Interviewer: What is the target, and where does the antibody sit on it?

Designer: It is a Cro/CI family transcriptional regulator from Bacillota, possibly just one domain. The site is mainly a helix near its N-terminus and the loop that follows.

Interviewer: The target sequence is: MLNHKMKIARMEKGYTQQQLAQKIGITRQTISLIEKGAYNPSLKLCMEICYELEKTLDQLFWIDKEGD

The starting antibody Fv is: VH: QVQLVQSGAEVKETGESLNISCKVSGNNFTDYVISWVRQMPGNGLEWMGRIFLIWLRTNYRPSFQGHVTISADKSTSTAYLQWRSLKASDTAMYYCARINLEAVINPPLLNDSLIWGQGTMVTVSS VL: EIVMTQSPLTLPVTPGAPASISCRSSQSVLNDDGDDALDWYLQKPGQSPQLLIYLVSNRYSGVPDRFSGSGSGTDFTLKISRVEAEDVGVYYCMQSTPLPDFGQGTRLEIK

Backbone model:
């Protein structure tokens, strides 16, 4: 499942995938896989991403049928 | 054939505040990103910053960080570029541009993915 | 910030002749999707900018096929196969990874 919300939040911060990965301490490849929906991050990793991107779990990782 | 409607030309003095606006046409306000572009007299285009309307977050070109504020109001479907204290070097034409958020995150660009405003001329005398 | 350098800065062209505009970036403009994030804009006299080419070589809607883009890495080119009077204006390249930078512009003139 594509995580467009995480990609949007990263772009709002002006980060490349490499820059975000470096700040969190994971690989760029892991960030890419999360954004493509090919990797389901642990709750702890989700929280670290939310801290860095200044978003909530609901904003990035909650899946509603339709969101505005 | 659509063009964003920007507020009218401004003649100001250094030290004054200014708020210029850009009416965000389109159906769903949160579907868009609004960029502001400066063009000083006789000079080229400079990207200033943008606001993602989904969460109202901004990016700024570092040289504009702290000098201008980009904002938007969903209830009036309007984006703003604001100065607290104008400088003579702020004399320029200012354009807003609307791009579909989907086109930003997932090219390619489709019809009507990018629409420009007509520009707002700001003249700041000392 | 990535410095985008265009050449020539002024390009006089005889009607019907080809034109070529160069754009060089100070560093790679490759984005996270593996595309060179390089676009071309035209600003006709007295008008707002308009997009011509995105991601190096893709023509935007309504752009005539006499406009083409090419390049990779740090070197990019916009070509106009046969210049028409309506093509007069200033051409800008722009990179957007992660934040946009415009080139200084190339003024195309009809001679």
């Amino acid at each position: 499942m594509l995580n467009h919300k995480m990609k949007i939040a990263r772009m709002e911060k002006g980060y490349t995938q490499q820059q975000l990965a470096q700040k969190i301490g994971i690989t760029r490849q892991t960030i890419s896989l999360i954004e493509k929906g090919a990797y389901n991050p642990s709750l702890k990793l989700c929280m670290e991403i939310c801290y860095e991107l200044e978003k909530t779990l609901d904003q990035l990782f909650w899946i509603d049928k339709e969101g505005d | 054939q659509v063009q964003l409607v920007q507020s009218g030309a401004e003649v100001k003095e250094t030290g004054e505040s200014l708020n210029i606006s850009c009416k965000v046409s389109g159906n769903n306000f949160t579907d868009y990103v609004i960029s502001w572009v400066r063009q000083m007299p006789g000079n080229g285009l400079e990207w200033m910053g943008r606001i993602f309307l989904i969460w109202l977050r901004t990016n700024y070109r570092p040289s504009f960080q702290g000098h201008v504020t980009i904002s938007a109001d969903k209830s009036t479907s309007t984006a703003y570029l604001q100065w607290r204290s104008l400088k003579a070097s702020d004399t320029a034409m200012y354009y807003c541009a609307r791009i579909n958020l989907e086109a930003v995150i997932n090219p390619p660009l489709l019809n009507d993915s990018l629409i420009w405003g007509q520009g707002t001329m700001v003249t700041v005398s000392s | 910030e990535i410095v985008m350098t265009q050449s020539p800065l002024t390009l006089p062209v005889t009607p019907g002749a080809p034109a070529s505009i160069s754009c060089r970036s100070s560093q790679s403009v490759l984005n996270d999707d593996g595309d060179d994030a390089l676009d071309w804009y035209l600003q006709k006299p007295g008008q707002s900018p308009q997009l011509l080419i995105y991601l190096v070589s893709n023509r935007y809607s309504g752009v005539p096929d006499r406009f083409s883009g090419s390049g990779s890495g740090t070197d990019f080119t916009l070509k106009i196969s046969r210049v028409e009077a309506e093509d007069v204006g200033v051409y800008y390249c722009m990179q957007s990874t992660p934040l946009p930078d415009f080139g200084q512009g190339t003024r195309l003139e009809i001679k």

How should I read the results?

Designer: All structures and outcomes here are computed, and none is confirmed by experiment. Numbering runs sequentially along each chain, without an antibody scheme. Each variant is compared with the parent sequence, the best design so far.

Interviewer: What does heavy-chain I105D do?

Designer: It comes out behind in the prediction. In CDR-H3, Ile105 rests against target His4, Lys7 and Ile8, and its backbone hydrogen-bonds to Lys7. With aspartate, the complex cannot be placed reliably. A short, charged side chain probably suits this nonpolar contact poorly, despite the nearby lysine.

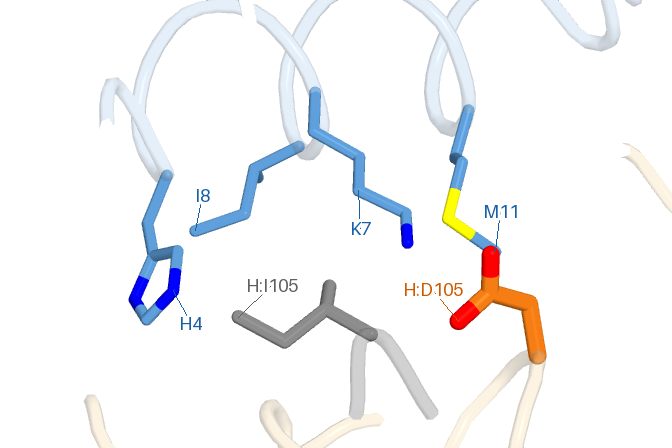
Heavy-chain I105D overlaid on the parent's pose near target His4, Lys7 and Ile8, with the old side chain gray, the new one orange and target residues blue. Dashes in these pictures mark polar contacts in a single prediction; a bond that most other predictions lack is treated as absent in the text.

Interviewer: And heavy-chain W55R, in CDR-H2?

Designer: That is a predicted loss. Trp55 spreads across target Lys5, Ile8, Ala9, Glu12 and Lys55, while the arginine variant has no dependable pose. It likely misses the broad ring, and its positive charge may sit badly beside the lysines.

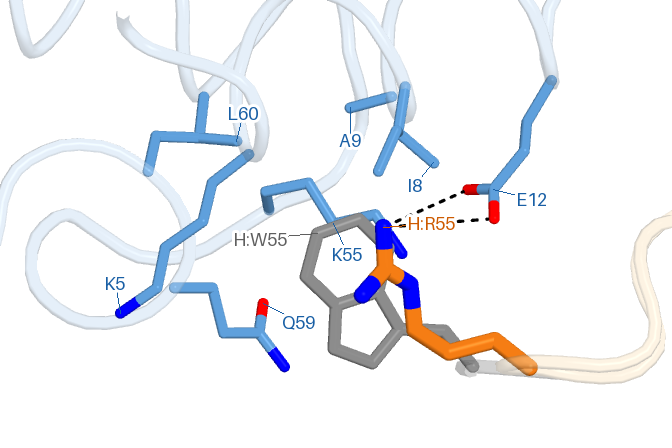
Heavy-chain W55R with target Lys5, Ile8, Ala9, Glu12 and Lys55.

Interviewer: What about heavy-chain T30V?

Designer: The prediction is essentially unchanged, so the parent sequence stays. Neither side chain at this CDR-H1 position touches the target consistently. Elsewhere, heavy-chain Arg57 loses a hydrogen bond to the backbone of target Glu54 and approaches the like charge of Lys13, at no evident cost.

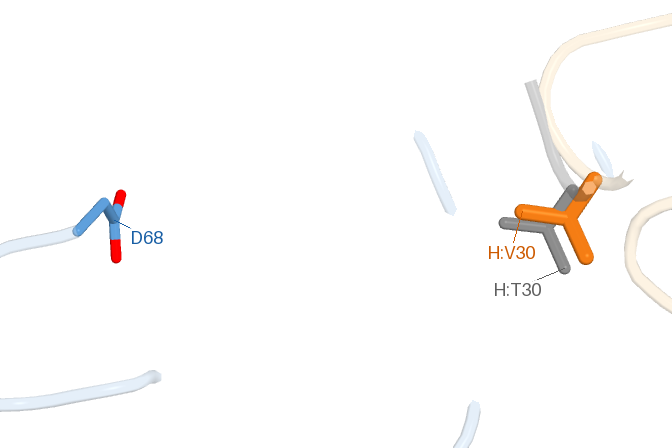
Heavy-chain T30V with target Asp68.

Interviewer: How does heavy-chain N59S fare?

Designer: It is a better predicted binder and becomes the parent sequence. Asn59, in CDR-H2, hydrogen-bonds to the backbone of target Glu12, whereas serine only grazes that residue. Heavy-chain Arg57 again loses its bond to the Glu54 backbone. These contacts do not explain the gain.

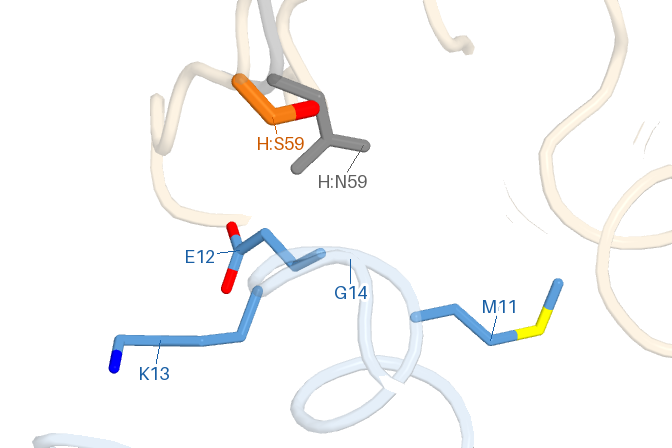
Heavy-chain N59S with target Met11, Glu12, Lys13 and Gly14.

Interviewer: Suppose we combine heavy-chain F52E and S59H with light-chain D32H.

Designer: The predicted loss is large, and no reliable pose emerges. In the parent sequence, heavy-chain Phe52 lies against target Met11 and Glu12. Light-chain Asp32, in CDR-L1, forms a salt bridge with Arg10, contacts Thr16 and Gln17, and hydrogen-bonds to the Gln17 backbone. Placing an acid beside Glu12 or removing Arg10's partner could each hurt, but neither can be separated from the histidine at 59.

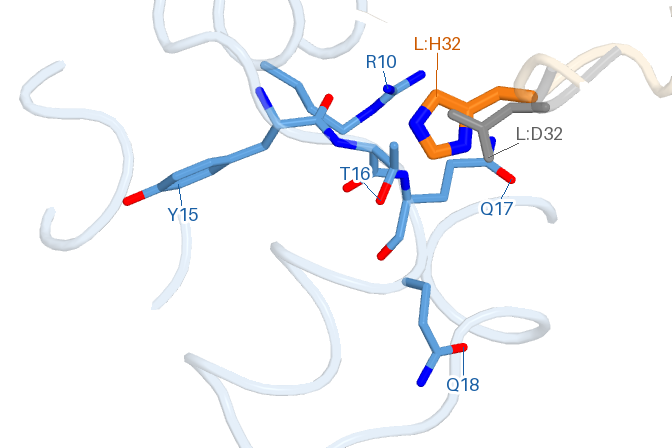
Light-chain D32H overlaid on the parent's pose near target Arg10, Thr16 and Gln17.

Interviewer: What about heavy-chain S59N with light-chain D33Y and P98V?

Designer: That variant comes out far behind in the prediction. Asn59 regains its bond to the target Glu12 backbone, and light-chain Val98 touches Gly14 and Thr16 as proline does. Tyr33 replaces a salt bridge to target Lys7 with a hydrogen bond, while light-chain Asp32 loses its Thr16 contact and Gln17 backbone bond. A looser CDR-L1 may contribute, along with undoing the earlier gain at 59.

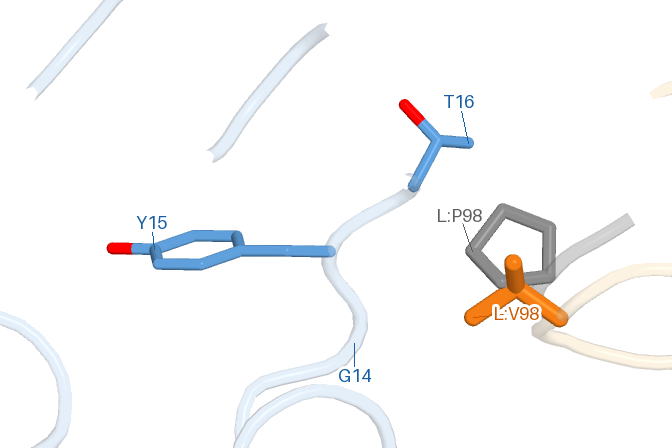
Light-chain P98V with target Gly14, Tyr15 and Thr16.

Interviewer: And heavy-chain V104P alone?

Designer: It is a much poorer predicted binder. Val104 sits against target Met11, and with proline the binding pose is uncertain. Proline restricts the backbone and lacks an amide hydrogen, so it may distort CDR-H3 right beside Ile105.

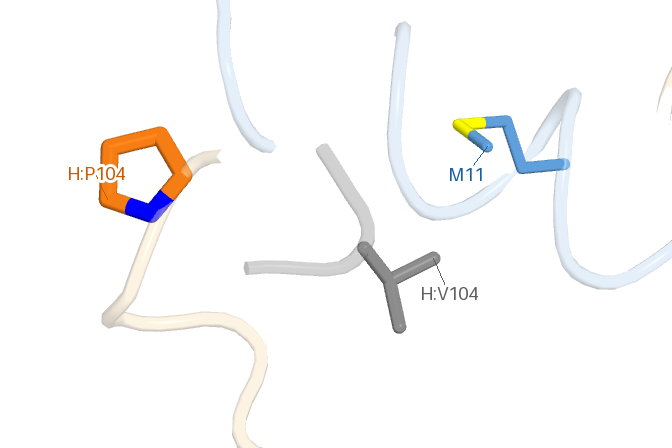
Heavy-chain V104P overlaid on the parent's pose beside target Met11.

Interviewer: What happens with heavy-chain S59L?

Designer: It brings a predicted gain and is carried forward. Where serine skims target Glu12, leucine lightly brushes Glu12, Lys13 and Gly14, and heavy-chain Phe52 picks up Ile8. A little more nonpolar coverage may help, though such faint contacts make that tentative.

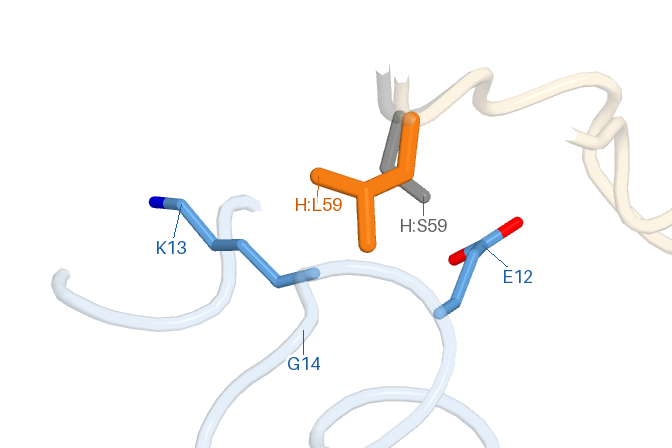
Heavy-chain S59L with target Glu12, Lys13 and Gly14.

Interviewer: How about heavy-chain W55S, I105L and P108R with light-chain D33Y?

Designer: Together they give a large predicted loss. Ser55 offers a hydrogen bond to target Glu12 in place of tryptophan's broad coverage. Leu105 keeps Lys7 and Ile8 and reaches Met11, but loses His4 and the backbone bond to Lys7. Tyr33 touches and hydrogen-bonds to Lys7 without a salt bridge, and Arg108 makes no lasting contact. Losing the tryptophan is a plausible cause among several.

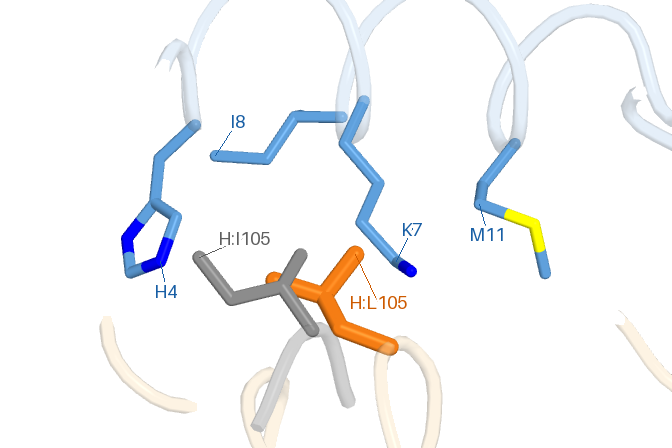
Heavy-chain I105L with target His4, Lys7, Ile8 and Met11.

Interviewer: What of heavy-chain I54P and L56K with light-chain D32M?

Designer: The variant falls far behind in the prediction, without a trustworthy pose. In the parent sequence, heavy-chain Ile54 contacts target Lys5 and Ile8, and Leu56 just brushes Glu12. Proline could reshape CDR-H2, and methionine cannot reproduce Asp32's charge pairing with target Arg10, but their shares are unknown.

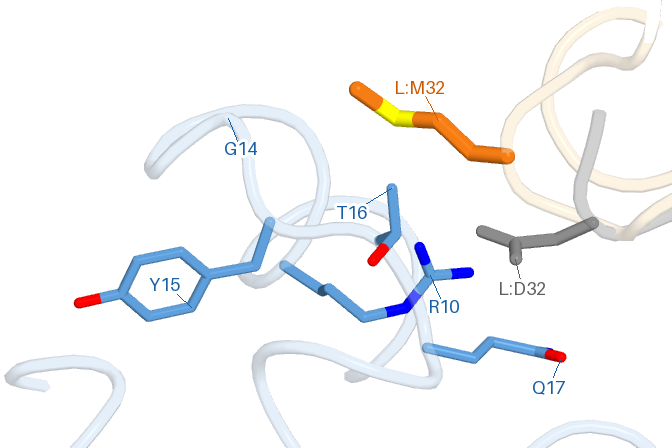
Light-chain D32M with target Arg10, Thr16 and Gln17.

Interviewer: And heavy-chain I54D, L56R and I105L?

Designer: This is a far poorer predicted binder, with no convincing placement. Charges replace nonpolar side chains on both sides of heavy-chain Trp55, and aspartate at 54 would face the greasy target Ile8. That could be costly, although Leu105 may contribute too.

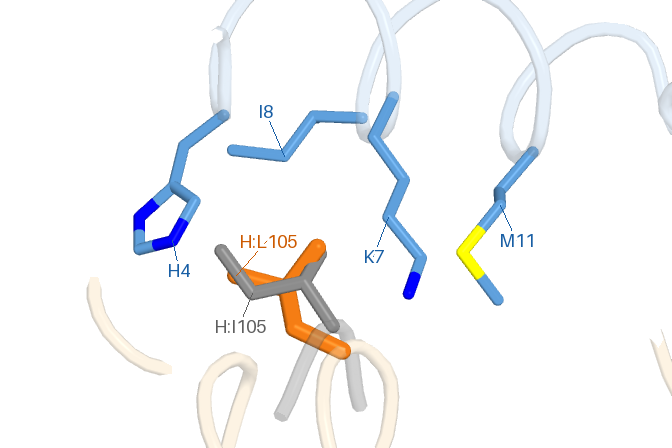
Heavy-chain I105L with target His4, Lys7, Ile8 and Met11.

Interviewer: What does heavy-chain L114I change?

Designer: The prediction is about level, and the parent sequence stays. This is a conservative swap at the end of CDR-H3, where neither residue holds a contact with the target.

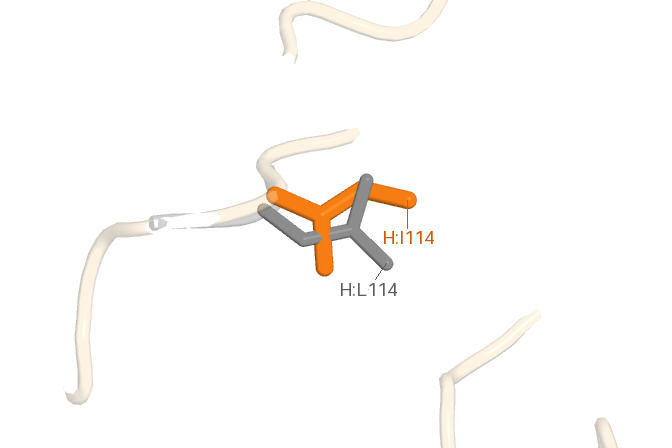
Heavy-chain L114I, with no target residue close enough to draw.

Interviewer: And heavy-chain N100P?

Designer: It makes little predicted difference and is not kept. Neither residue engages the target, although heavy-chain Phe52 loses target Ile8 and Arg57 loses a backbone bond to Glu12. CDR-H3 evidently tolerates proline here better than at 104.

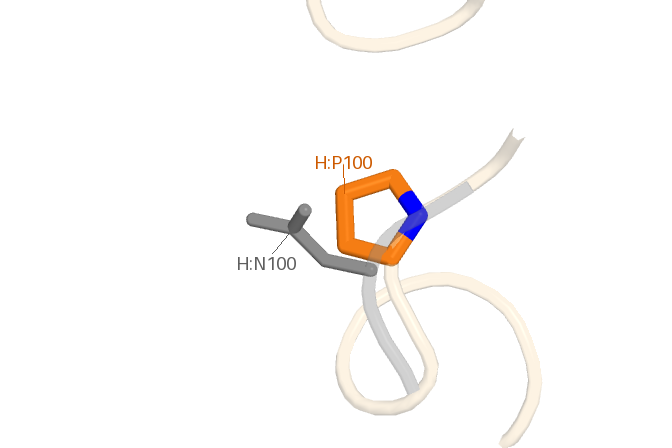
Heavy-chain N100P, with no target residue within drawing range.

Interviewer: What about heavy-chain P108R with light-chain L30V and P98I?

Designer: The combination comes out ahead in the prediction and becomes the parent sequence. Positions 108 and 30 have no stable target contact before or after. In CDR-L3, Pro98 touches only target Thr16 in this parent, whereas isoleucine covers Gly14, Tyr15 and Thr16. Heavy-chain Leu59 also settles against Gly14, while Arg50, Phe52 and Arg57 give up contacts with the helix. Fuller coverage of the loop may explain the gain, but no mutation is isolated.

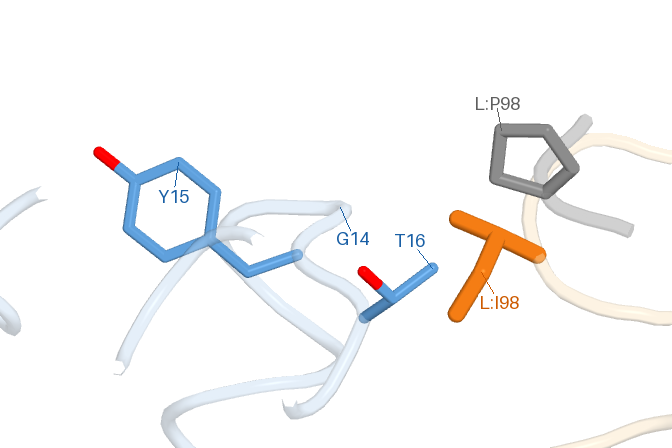
Light-chain P98I with target Gly14, Tyr15 and Thr16.

Interviewer: How do heavy-chain R57G, D112N and L114I fare with light-chain T97I?

Designer: They yield a predicted gain, and all are carried forward. Arg57 contacts target Glu12 and forms a salt bridge with Glu54, but lies near the like charges of Lys13 and Lys55. Glycine sheds that side chain and bonds to Glu12 through its backbone. Heavy-chain Arg50 now lies against Glu12 and hydrogen-bonds to the backbones of Met11 and Glu12.

Light-chain Ile97 adds only a glancing touch on target Met11 and Thr16, and heavy-chain 112 and 114 still make no steady contact. Heavy-chain Ile54 loses target Ile8, and light-chain Ile98 loses Thr16. Less repulsion and a better seated Arg50 are plausible reasons, though the credit belongs to the group.

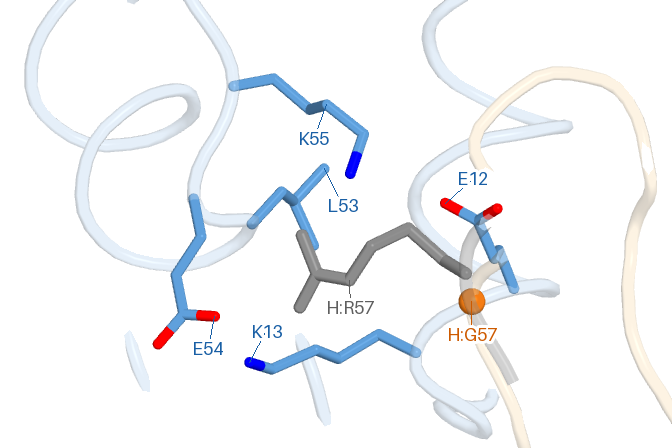
Heavy-chain R57G with target Glu12, Lys13, Glu54 and Lys55.

Interviewer: What does light-chain D33E do?

Designer: It is roughly neutral in the prediction, so aspartate stays. Both acids form a salt bridge with target Lys7, suggesting that the position accommodates either length when the charge is preserved.

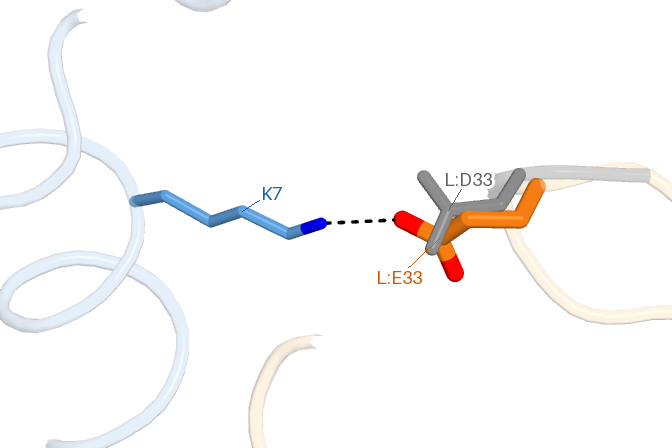
Light-chain D33E with target Lys7.

Interviewer: And heavy-chain W55R and G57R with light-chain D33Y?

Designer: That is a much poorer predicted binder. Arg55 trades tryptophan's wide contact for a salt bridge with target Glu12, and both new arginines lie near Lys55. Heavy-chain Arg50 loses its hold on Met11 and Glu12. Tyr33 merely leans on target Lys7, while light-chain Asp32 picks up that salt bridge but nears the like charge of Glu35. Lost packing and crowded charges probably both matter, consistent with the predicted loss for W55R alone.

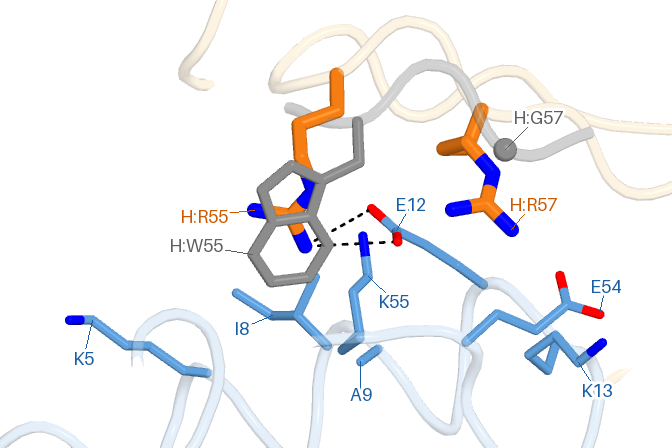
Heavy-chain W55R and G57R with target Ile8, Glu12, Lys13, Glu54 and Lys55.

Interviewer: Which design is best overall?

Designer: The one carrying heavy-chain R57G, N59L, P108R, D112N and L114I with light-chain L30V, T97I and P98I. It is a far better predicted binder than the start, and its interface is modelled with confidence.

Its sequence is: VH: QVQLVQSGAEVKETGESLNISCKVSGNNFTDYVISWVRQMPGNGLEWMGRIFLIWLGTLYRPSFQGHVTISADKSTSTAYLQWRSLKASDTAMYYCARINLEAVINPRLLNNSIIWGQGTMVTVSS VL: EIVMTQSPLTLPVTPGAPASISCRSSQSVVNDDGDDALDWYLQKPGQSPQLLIYLVSNRYSGVPDRFSGSGSGTDFTLKISRVEAEDVGVYYCMQSIILPDFGQGTRLEIK

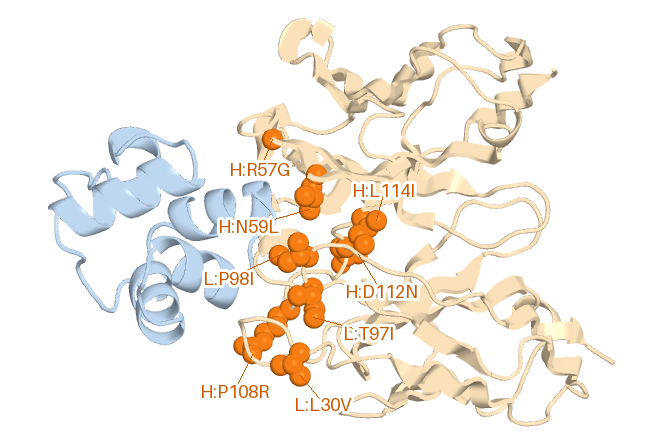
The whole final complex, with the target pale blue, the binder pale orange and side chains that differ from the start as orange spheres.

Interviewer: What does this target want from a binder?

Designer: The predictions favor nonpolar coverage of the helix around target Ile8 and Met11. Heavy-chain Trp55 and Ile105 have direct support from single mutations, with Phe52 and Leu101 packing alongside. Heavy-chain Arg50 hydrogen-bonds to the target backbone at Met11 and Glu12.

On the light chain, they favor acids at 32 and 33, facing target Arg10 and Lys7, with either aspartate or glutamate at 33. Around target Gly14 and Tyr15, they favor aliphatic side chains, heavy-chain Leu59 and light-chain Ile98. Support for Ile98, Asp32 and the compact heavy-chain Gly57 comes only from combined mutations and contacts.

They argue against arginine at heavy-chain 55, aspartate at 105 and proline at 104. Less certainly, they discourage adding positive charge near target Lys13 and Lys55, or replacing either CDR-L1 acid with a neutral side chain.